# Substitutions in a minibinder against HolC

The target was the HolC gene product from Gammaproteobacteria.

Target sequence: MTQSDFYLLKEQTIEDQWLFACRLVDQLVTKEGRQVLVQLDDRQQAAAFDDLLWTYRADSFVPHALLDAQDAPIDCQVSIGWLDDPGHQHDVLINLSQVLPNFFSRFQRLCEVVVQHDQVLEYTRNHFRFLKDRGYPLQHRDMPLQHLDKRAR

Starting binder sequence: SKEETVEILKQQVPDTAARMRKIGANAGYPEKEVEEVIKEMEEAAKTLIDELEKAVAGGNLTEEELKAFIKAIGKALTLYLFKLMRKIAAAQ

Backbone model:
Amino acid sequence: MTQSDFYLLKEQTIEDQWLFACRLVDQLVTKEGRQVLVQLDDRQQAAAFDDLLWTYRADSFVPHALLDAQDAPIDCQVSIGWLDDPGHQHDVLINLSQVLPNFFSRFQRLCEVVVQHDQVLEYTRNHFRFLKDRGYPLQHRDMPLQHLDKRAR
Amino acid sequence: SKEETVEILKQQVPDTAARMRKIGANAGYPEKEVEEVIKEMEEAAKTLIDELEKAVAGGNLTEEELKAFIKAIGKALTLYLFKLMRKIAAAQ
Repeated sequence: MTQSDFYLLKEQTIEDQWLFACRLVDQLVTKEGRQVLVQLDDRQQAAAFDDLLWTYRADSFVPHALLDAQDAPIDCQVSIGWLDDPGHQHDVLINLSQVLPNFFSRFQRLCEVVVQHDQVLEYTRNHFRFLKDRGYPLQHRDMPLQHLDKRAR
Repeated sequence: SKEETVEILKQQVPDTAARMRKIGANAGYPEKEVEEVIKEMEEAAKTLIDELEKAVAGGNLTEEELKAFIKAIGKALTLYLFKLMRKIAAAQ
């Protein structure tokens, strides 16, 4: 059954949400060897996150591709998507979409990143309530201030 | 510093080569074929890194331009990593 983790950040911006997600991808890949799908609202946001993951920290190199990339291998370790189809991914879902994807239950782990931003608070509360009402395992992770602008390790 | 960033990017090349060798070995893929793809990667990466070093030495590299180099080099390394993975999959 999908294990749901809600990372509760003290930071307030969507930029901070995305920077934390980049750091989380790096840790999941380099320290745990996991396969990761990052889900965004649409292709434009997915392309923007793709660009951010390349450049957010000079000492972070995480090979990744948009889910529809023609050159990517079938089991590319890190994918960035926006569709109702997870492709080959089934391990860790990092959801940055306002919609909880219907396929979330195919994943072993769901991660949501919560910043102190009214829109993010609203949709992540909706996702949390949906999961709680259906008996999914849920965990809040109260995070200390992350200082994401500095990219400290 | 920009010089520290250049050194970080240069180190990614041998790190990626090591990663490719491990992937090939784990799949039982011919070492000679792995080395051919690594050589292609190293040549492509050298071109980009030489351009970056020239731009840093020129003294007018913007932060936006530096990010573009970081992205281009990362994509180039990933292209060859993906190429190797596709070649292995095709052989199976």

Every structure and binding outcome below is a prediction from a modelled interface, not a measurement.

## 1. Thr16Lys/Phe82Val

Thr16Lys/Phe82Val was computed to bind far more weakly than the starting sequence, which remained the working design. Binder Phe82, in helix 3, had rested against target Ala65, Ala72, Pro73 and Cys76, while Thr16 in helix 1 only grazed target Phe61. The mutant could not be placed reliably on the target. Loss of the aromatic ring was a plausible cause, but neither substitution was tested alone.

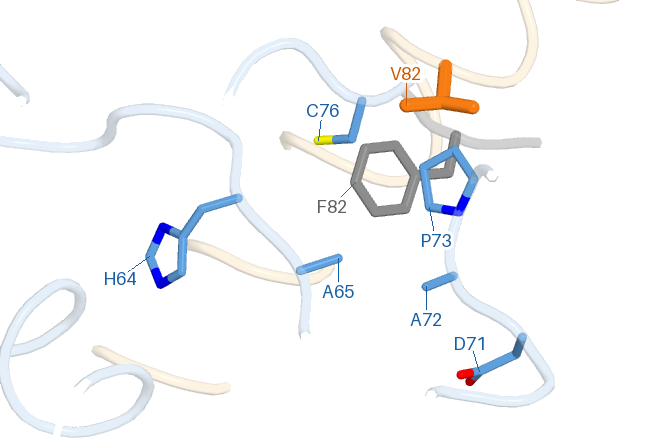
Phe82Val, with the old side chain gray, the new one orange and target residues blue, including Ala65, Ala72, Pro73 and Cys76. Only one of the repeated predictions is pictured each time, with dashes for its possible hydrogen bonds; some don't hold up in repeat predictions, and the text doesn't count them.

## 2. Gly74Ile/Leu79Met

The predicted effect of Gly74Ile/Leu79Met was a large reduction in binding, and the pair was dropped. In helix 3, Ile74 packed against target Trp54 and Phe61, which glycine had scarcely reached, while Met79 lost a faint contact with target Asp71. Binder Gln12 and Leu77 left target Phe61 as other contacts formed, suggesting that the branched isoleucine may have shifted the surrounding packing.

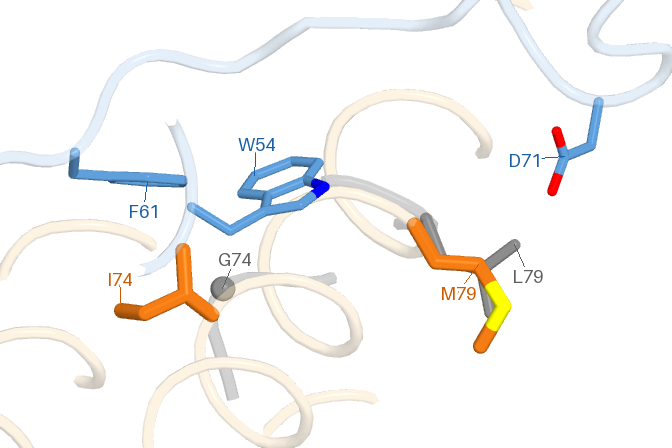
Gly74Ile/Leu79Met with target Trp54, Phe61 and Asp71.

## 3. Met85Gln

Met85Gln came out ahead in predicted binding and entered the working design. Both side chains lay against target Pro73 from late in helix 3, so the contacts did not explain the gain. A polar amide may have suited a partly exposed position better than methionine.

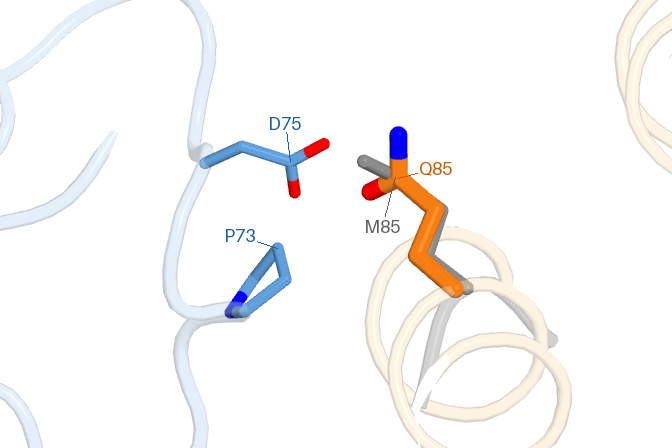
Met85Gln with target Pro73 and Asp75.

## 4. Lys71His

According to the prediction, Lys71His bound far worse than the working design, and it was discarded. Lys71 in helix 3 had formed a salt bridge with target Asp51 and leaned on target Trp54. Histidine kept the packing but offered the aspartate only a hydrogen bond, probably a poor exchange because this shorter side chain is mostly uncharged.

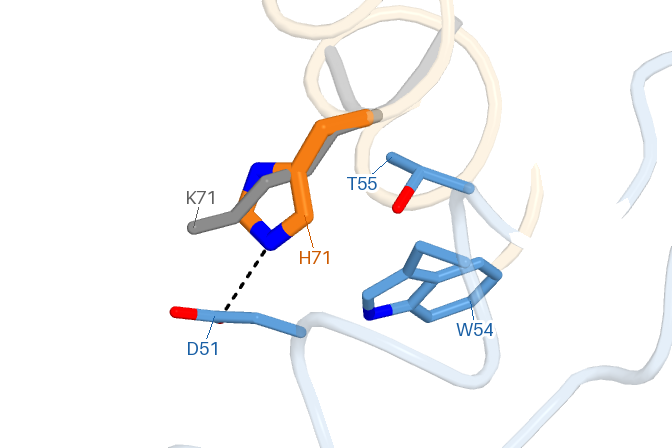
Lys71His with target Asp51, Trp54 and Thr55.

## 5. Glu36Lys

Glu36Lys left the binder's predicted hold about as it was and was not adopted. Neither residue at this helix 2 position made lasting contact with the target, which likely explained why reversing the charge mattered so little.

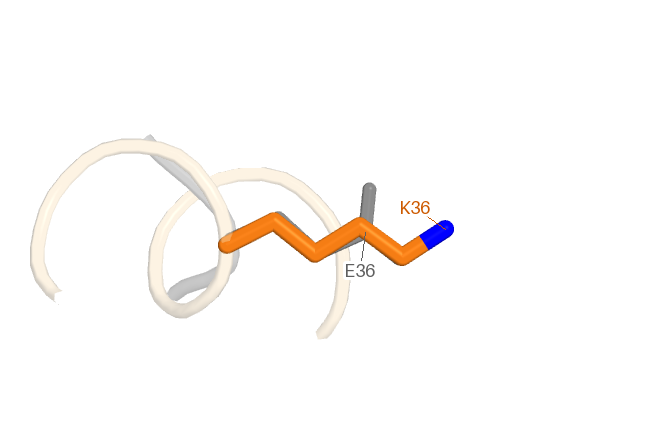
Glu36Lys, with no target residue near enough to be drawn.

## 6. Lys67Asp

Computed binding for Lys67Asp was essentially unaltered, so lysine stayed. Aspartate preserved the helix 3 contact with target Thr55 and added salt bridges to target Arg151 and Arg153. Those arginines lay at the end of the chain, where mobility and exposure to water may have limited the value of ion pairs.

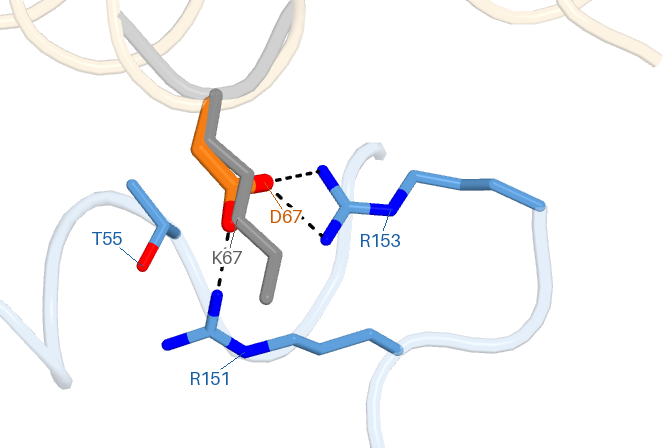
Lys67Asp with target Thr55, Arg151 and Arg153.

## 7. Lys71Arg/Lys75Gln

Judged against the working design, Lys71Arg/Lys75Gln reduced predicted binding and was set aside. Binder Arg71 kept the salt bridge to target Asp51 and the packing on Trp54, and also reached Thr55. One helical turn away, binder Gln75 still lay against target Trp54. The contacts gave no clear explanation, although removing a positive charge near an acidic surface may have contributed.

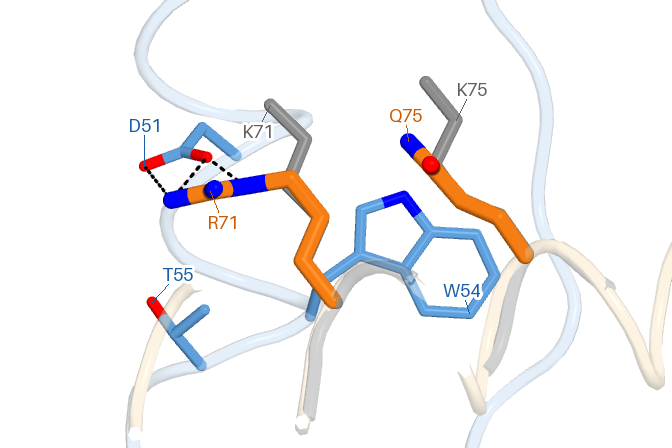
Lys71Arg/Lys75Gln with target Asp51, Trp54 and Thr55.

## 8. Lys75His

Lys75His fell far behind the working design in predicted binding and was rejected. Binder Lys75 had packed against target Trp54, whereas histidine hardly reached it. A long, flexible, positively charged side chain probably suited the indole ring better. A new contact between binder Arg19 and target Pro63 did not compensate.

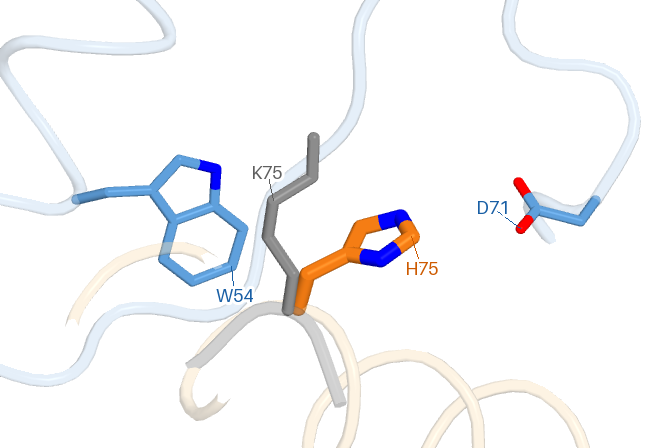
Lys75His with target Trp54 and Asp71.

## 9. Thr78Phe

The Thr78Phe mutant was predicted to bind far worse than the working design and was not kept. Thr78, midway along helix 3, had sat against target Trp54 and Pro63. Phenylalanine additionally reached target Phe61, Pro73 and Cys76, but binder Leu81 lost target Pro63, binder Phe82 lost target Ala65, and binder Arg19 lost a hydrogen bond to target Gln77. The ring appeared too bulky to fit without displacing its neighbours.

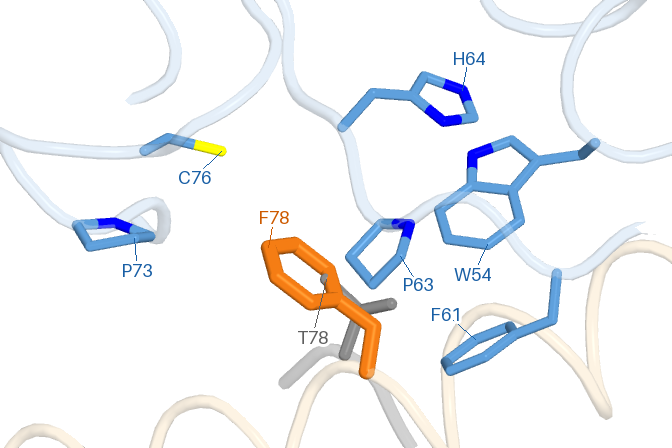
Thr78Phe with target Trp54, Phe61, Pro63, Pro73 and Cys76.

## 10. Ile70Val/Arg86Met

Ile70Val/Arg86Met left the modelled hold much looser, and both helix 3 substitutions were dropped. The smaller Val70 gave up packing on target Ala58, while Met86 exchanged target Asp71 and Pro73 for Ile74. Binder Thr78, Phe82 and Gln85 also lost contacts. Either the reduced bulk or the missing positive charge beside target Asp71 could have unsettled the helix.

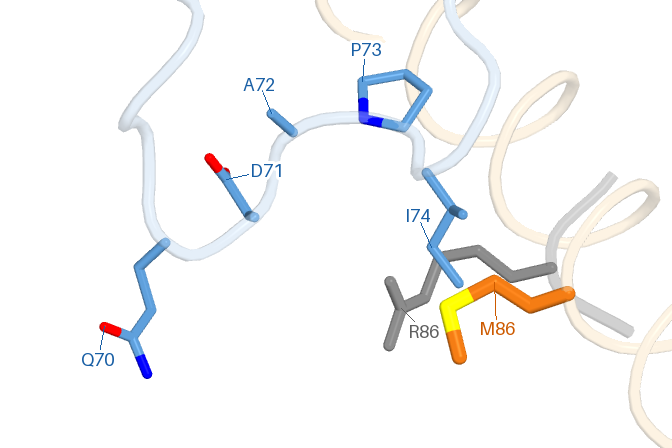
Arg86Met with target Asp71, Pro73 and Ile74.

## 11. Lys75Arg/Phe82Asn

Weaker binding was computed for Lys75Arg/Phe82Asn, and the working design stood. Binder Arg75 stayed on target Trp54 and gained salt bridges to Asp50 and Asp51. Binder Asn82, however, retained only Pro73 from the target patch that phenylalanine had covered. The new ion pairs may have been insufficient to offset the lost nonpolar packing.

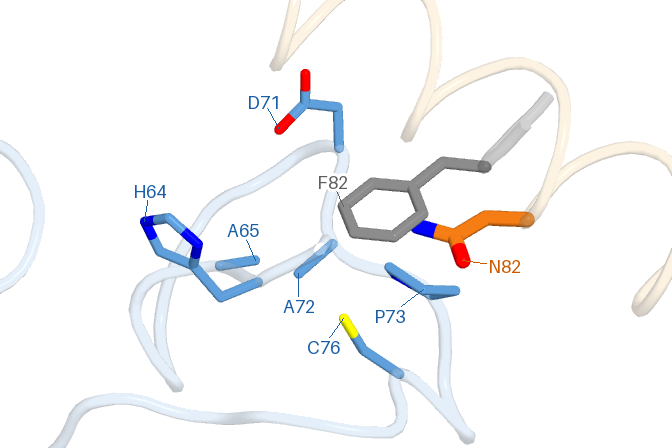
Phe82Asn with target Ala65, Ala72, Pro73 and Cys76.

## 12. Lys75Arg/Thr78Val

The effect of Lys75Arg/Thr78Val was a large drop in predicted binding, and neither substitution was retained. Binder Arg75 again paired with target Asp50 and Asp51, and binder Val78 kept threonine's contacts with target Trp54 and Pro63 despite lacking its hydroxyl. Farther along the helix, Leu81 lost target Pro63, and Arg86 lost its packing on target Asp71 and Pro73. Either substitution might have eased that end away from the target.

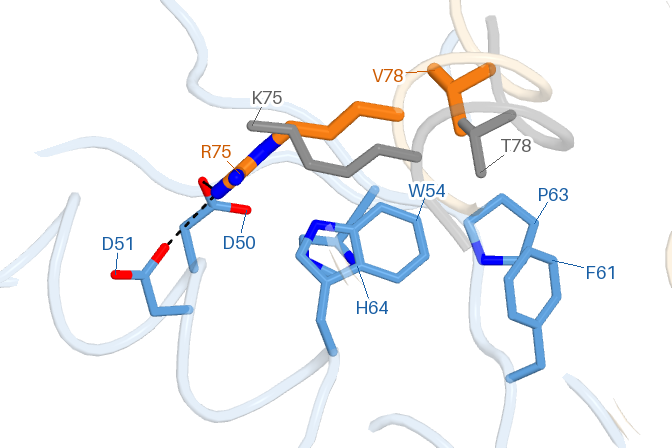
Lys75Arg/Thr78Val with target Asp50, Asp51, Trp54 and Pro63.

## 13. Lys71Met/Phe82Leu

Lys71Met/Phe82Leu lost to the working design by a wide predicted margin and was discarded. Binder Met71 lay against target Asp51, Trp54 and Thr55 but could not form a salt bridge. Binder Leu82 reached only target Cys76, and Gln85 and Arg86 both came off target Pro73. Hydrophobic character alone seemed unable to replace the charge and the ring, though their separate costs were unresolved.

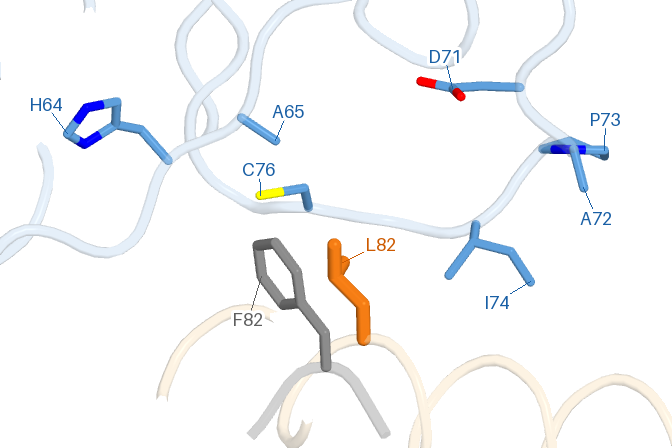
Phe82Leu with target Ala65, Ala72, Pro73 and Cys76.

## 14. Lys71Arg/Leu81Gln

In the prediction, Lys71Arg/Leu81Gln bound far worse than the working design, which was retained. Binder Arg71 preserved the salt bridge to target Asp51, while Gln81 in helix 3 only brushed target Pro63, where leucine had packed. Losing that nonpolar contact was a plausible cause, but arginine had now appeared in two unfavorable mutants and could have shared the blame.

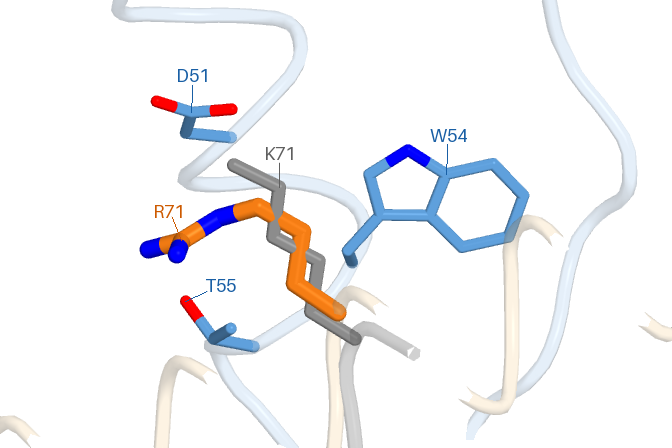
Lys71Arg with target Asp51, Trp54 and Thr55.

## 15. Lys67Leu/Gly74Lys

Lys67Leu/Gly74Lys tightened the predicted hold, and both substitutions joined Met85Gln in the working design. Binder Leu67 maintained the contact with target Thr55. Where glycine had made little contact, Lys74 lay along target Trp54 and Phe61 and hydrogen-bonded to the backbone of target Trp54, Arg57, Ala58 and Ser60. In helix 1, Ile8 gained packing on target Ala58 and Gln12 bonded to its backbone, although Arg19 lost its bond to target Gln77.

An unbranched chain carrying an ammonium group to backbone carbonyls could explain why this mutant fared better than the one containing Ile74. The contribution of Lys74 was not, however, separated from that of Leu67.

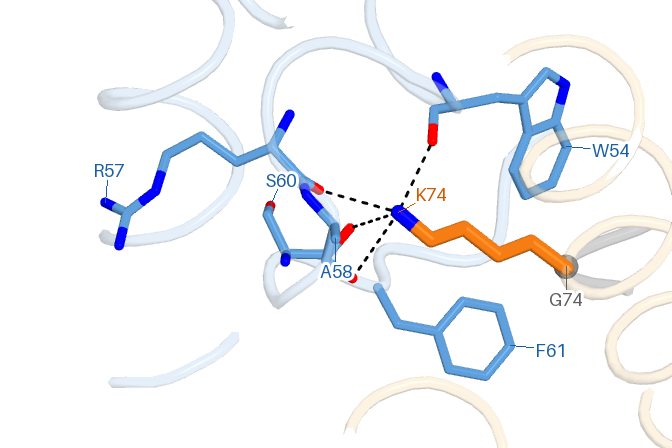
Gly74Lys with target Trp54, Arg57, Ala58, Ser60 and Phe61.

## 16. Lys75Trp

Lys75Trp was computed to bind more weakly than the new working design and was not adopted. Tryptophan still packed against target Trp54, but binder Phe82 lost target His64 and binder Arg86 lost target Pro73. As with histidine, a rigid ring seemed a poor replacement for the flexible, charged lysine.

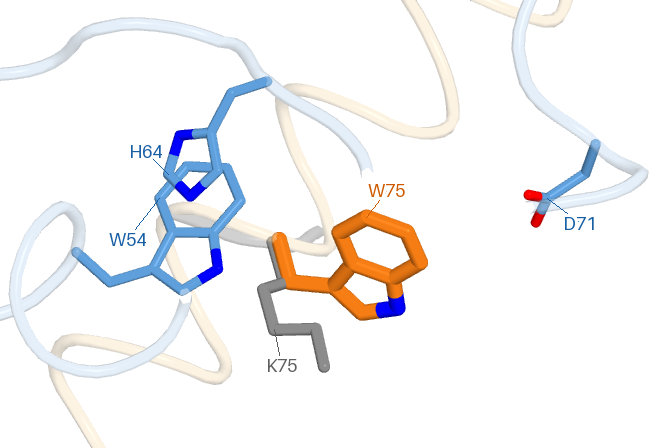
Lys75Trp with target Trp54, His64 and Asp71.

## 17. Glu63Ile

The predicted effect of Glu63Ile on binding was roughly neutral, and glutamate stayed. Early in helix 3, Glu63 had only skimmed target Arg151 and Ala152, and isoleucine made no persistent contact, consistent with a peripheral position.

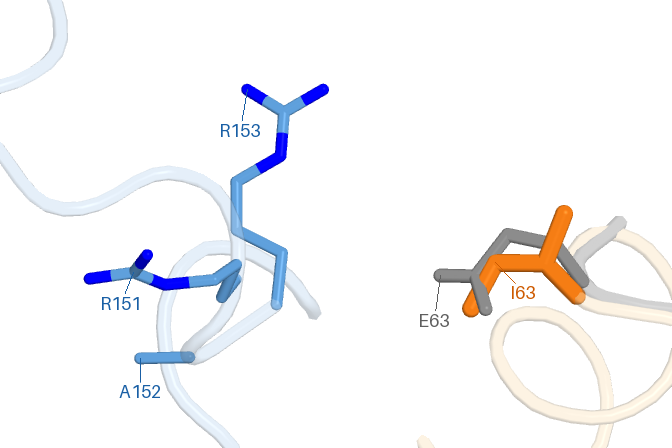
Glu63Ile with target Arg151, Ala152 and Arg153.

## Final design and target preferences

The best design carried Lys67Leu/Gly74Lys/Met85Gln. It was predicted to bind far better than the starting binder, with a confidently modelled interface.

Final binder sequence: SKEETVEILKQQVPDTAARMRKIGANAGYPEKEVEEVIKEMEEAAKTLIDELEKAVAGGNLTEEELLAFIKAIKKALTLYLFKLQRKIAAAQ

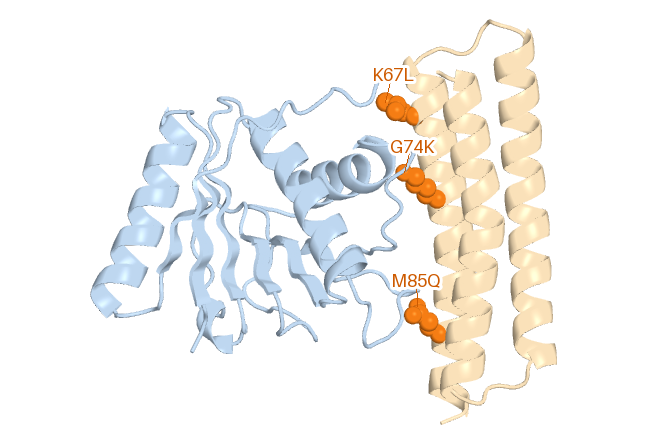
The final complex, with the target pale blue, the binder pale orange and the Lys67Leu/Gly74Lys/Met85Gln side chains as orange spheres.

The predictions favored an interface carried by binder helix 3, supported by Ile8 and Gln12 of helix 1 on the target loop from Ala58 to Phe61. Around target Trp54 they favored binder lysines: Lys71 to pair with target Asp51, Lys75 to lie against the indole, and Lys74, introduced together with Leu67, to reach the loop backbone. Farther along, the preferred binder had Leu77 on target Phe61, a compact Thr78 and nonpolar Leu81 on target Pro63, and aromatic Phe82 across target His64, Ala65, Ala72, Pro73 and Cys76. Polar Gln85 and charged Arg86 completed the binder's face at target Pro73 and Asp71.

The predictions argued against histidine at binder position 71, rings at 75 and bulk at 78. On the weaker evidence of paired substitutions, they also disfavored smaller residues at 82, a polar residue at 81 and a branched one at 74. Peripheral charge changes made little difference, and added contacts or salt bridges did not by themselves improve predicted binding, particularly when packing along helix 3 was lost.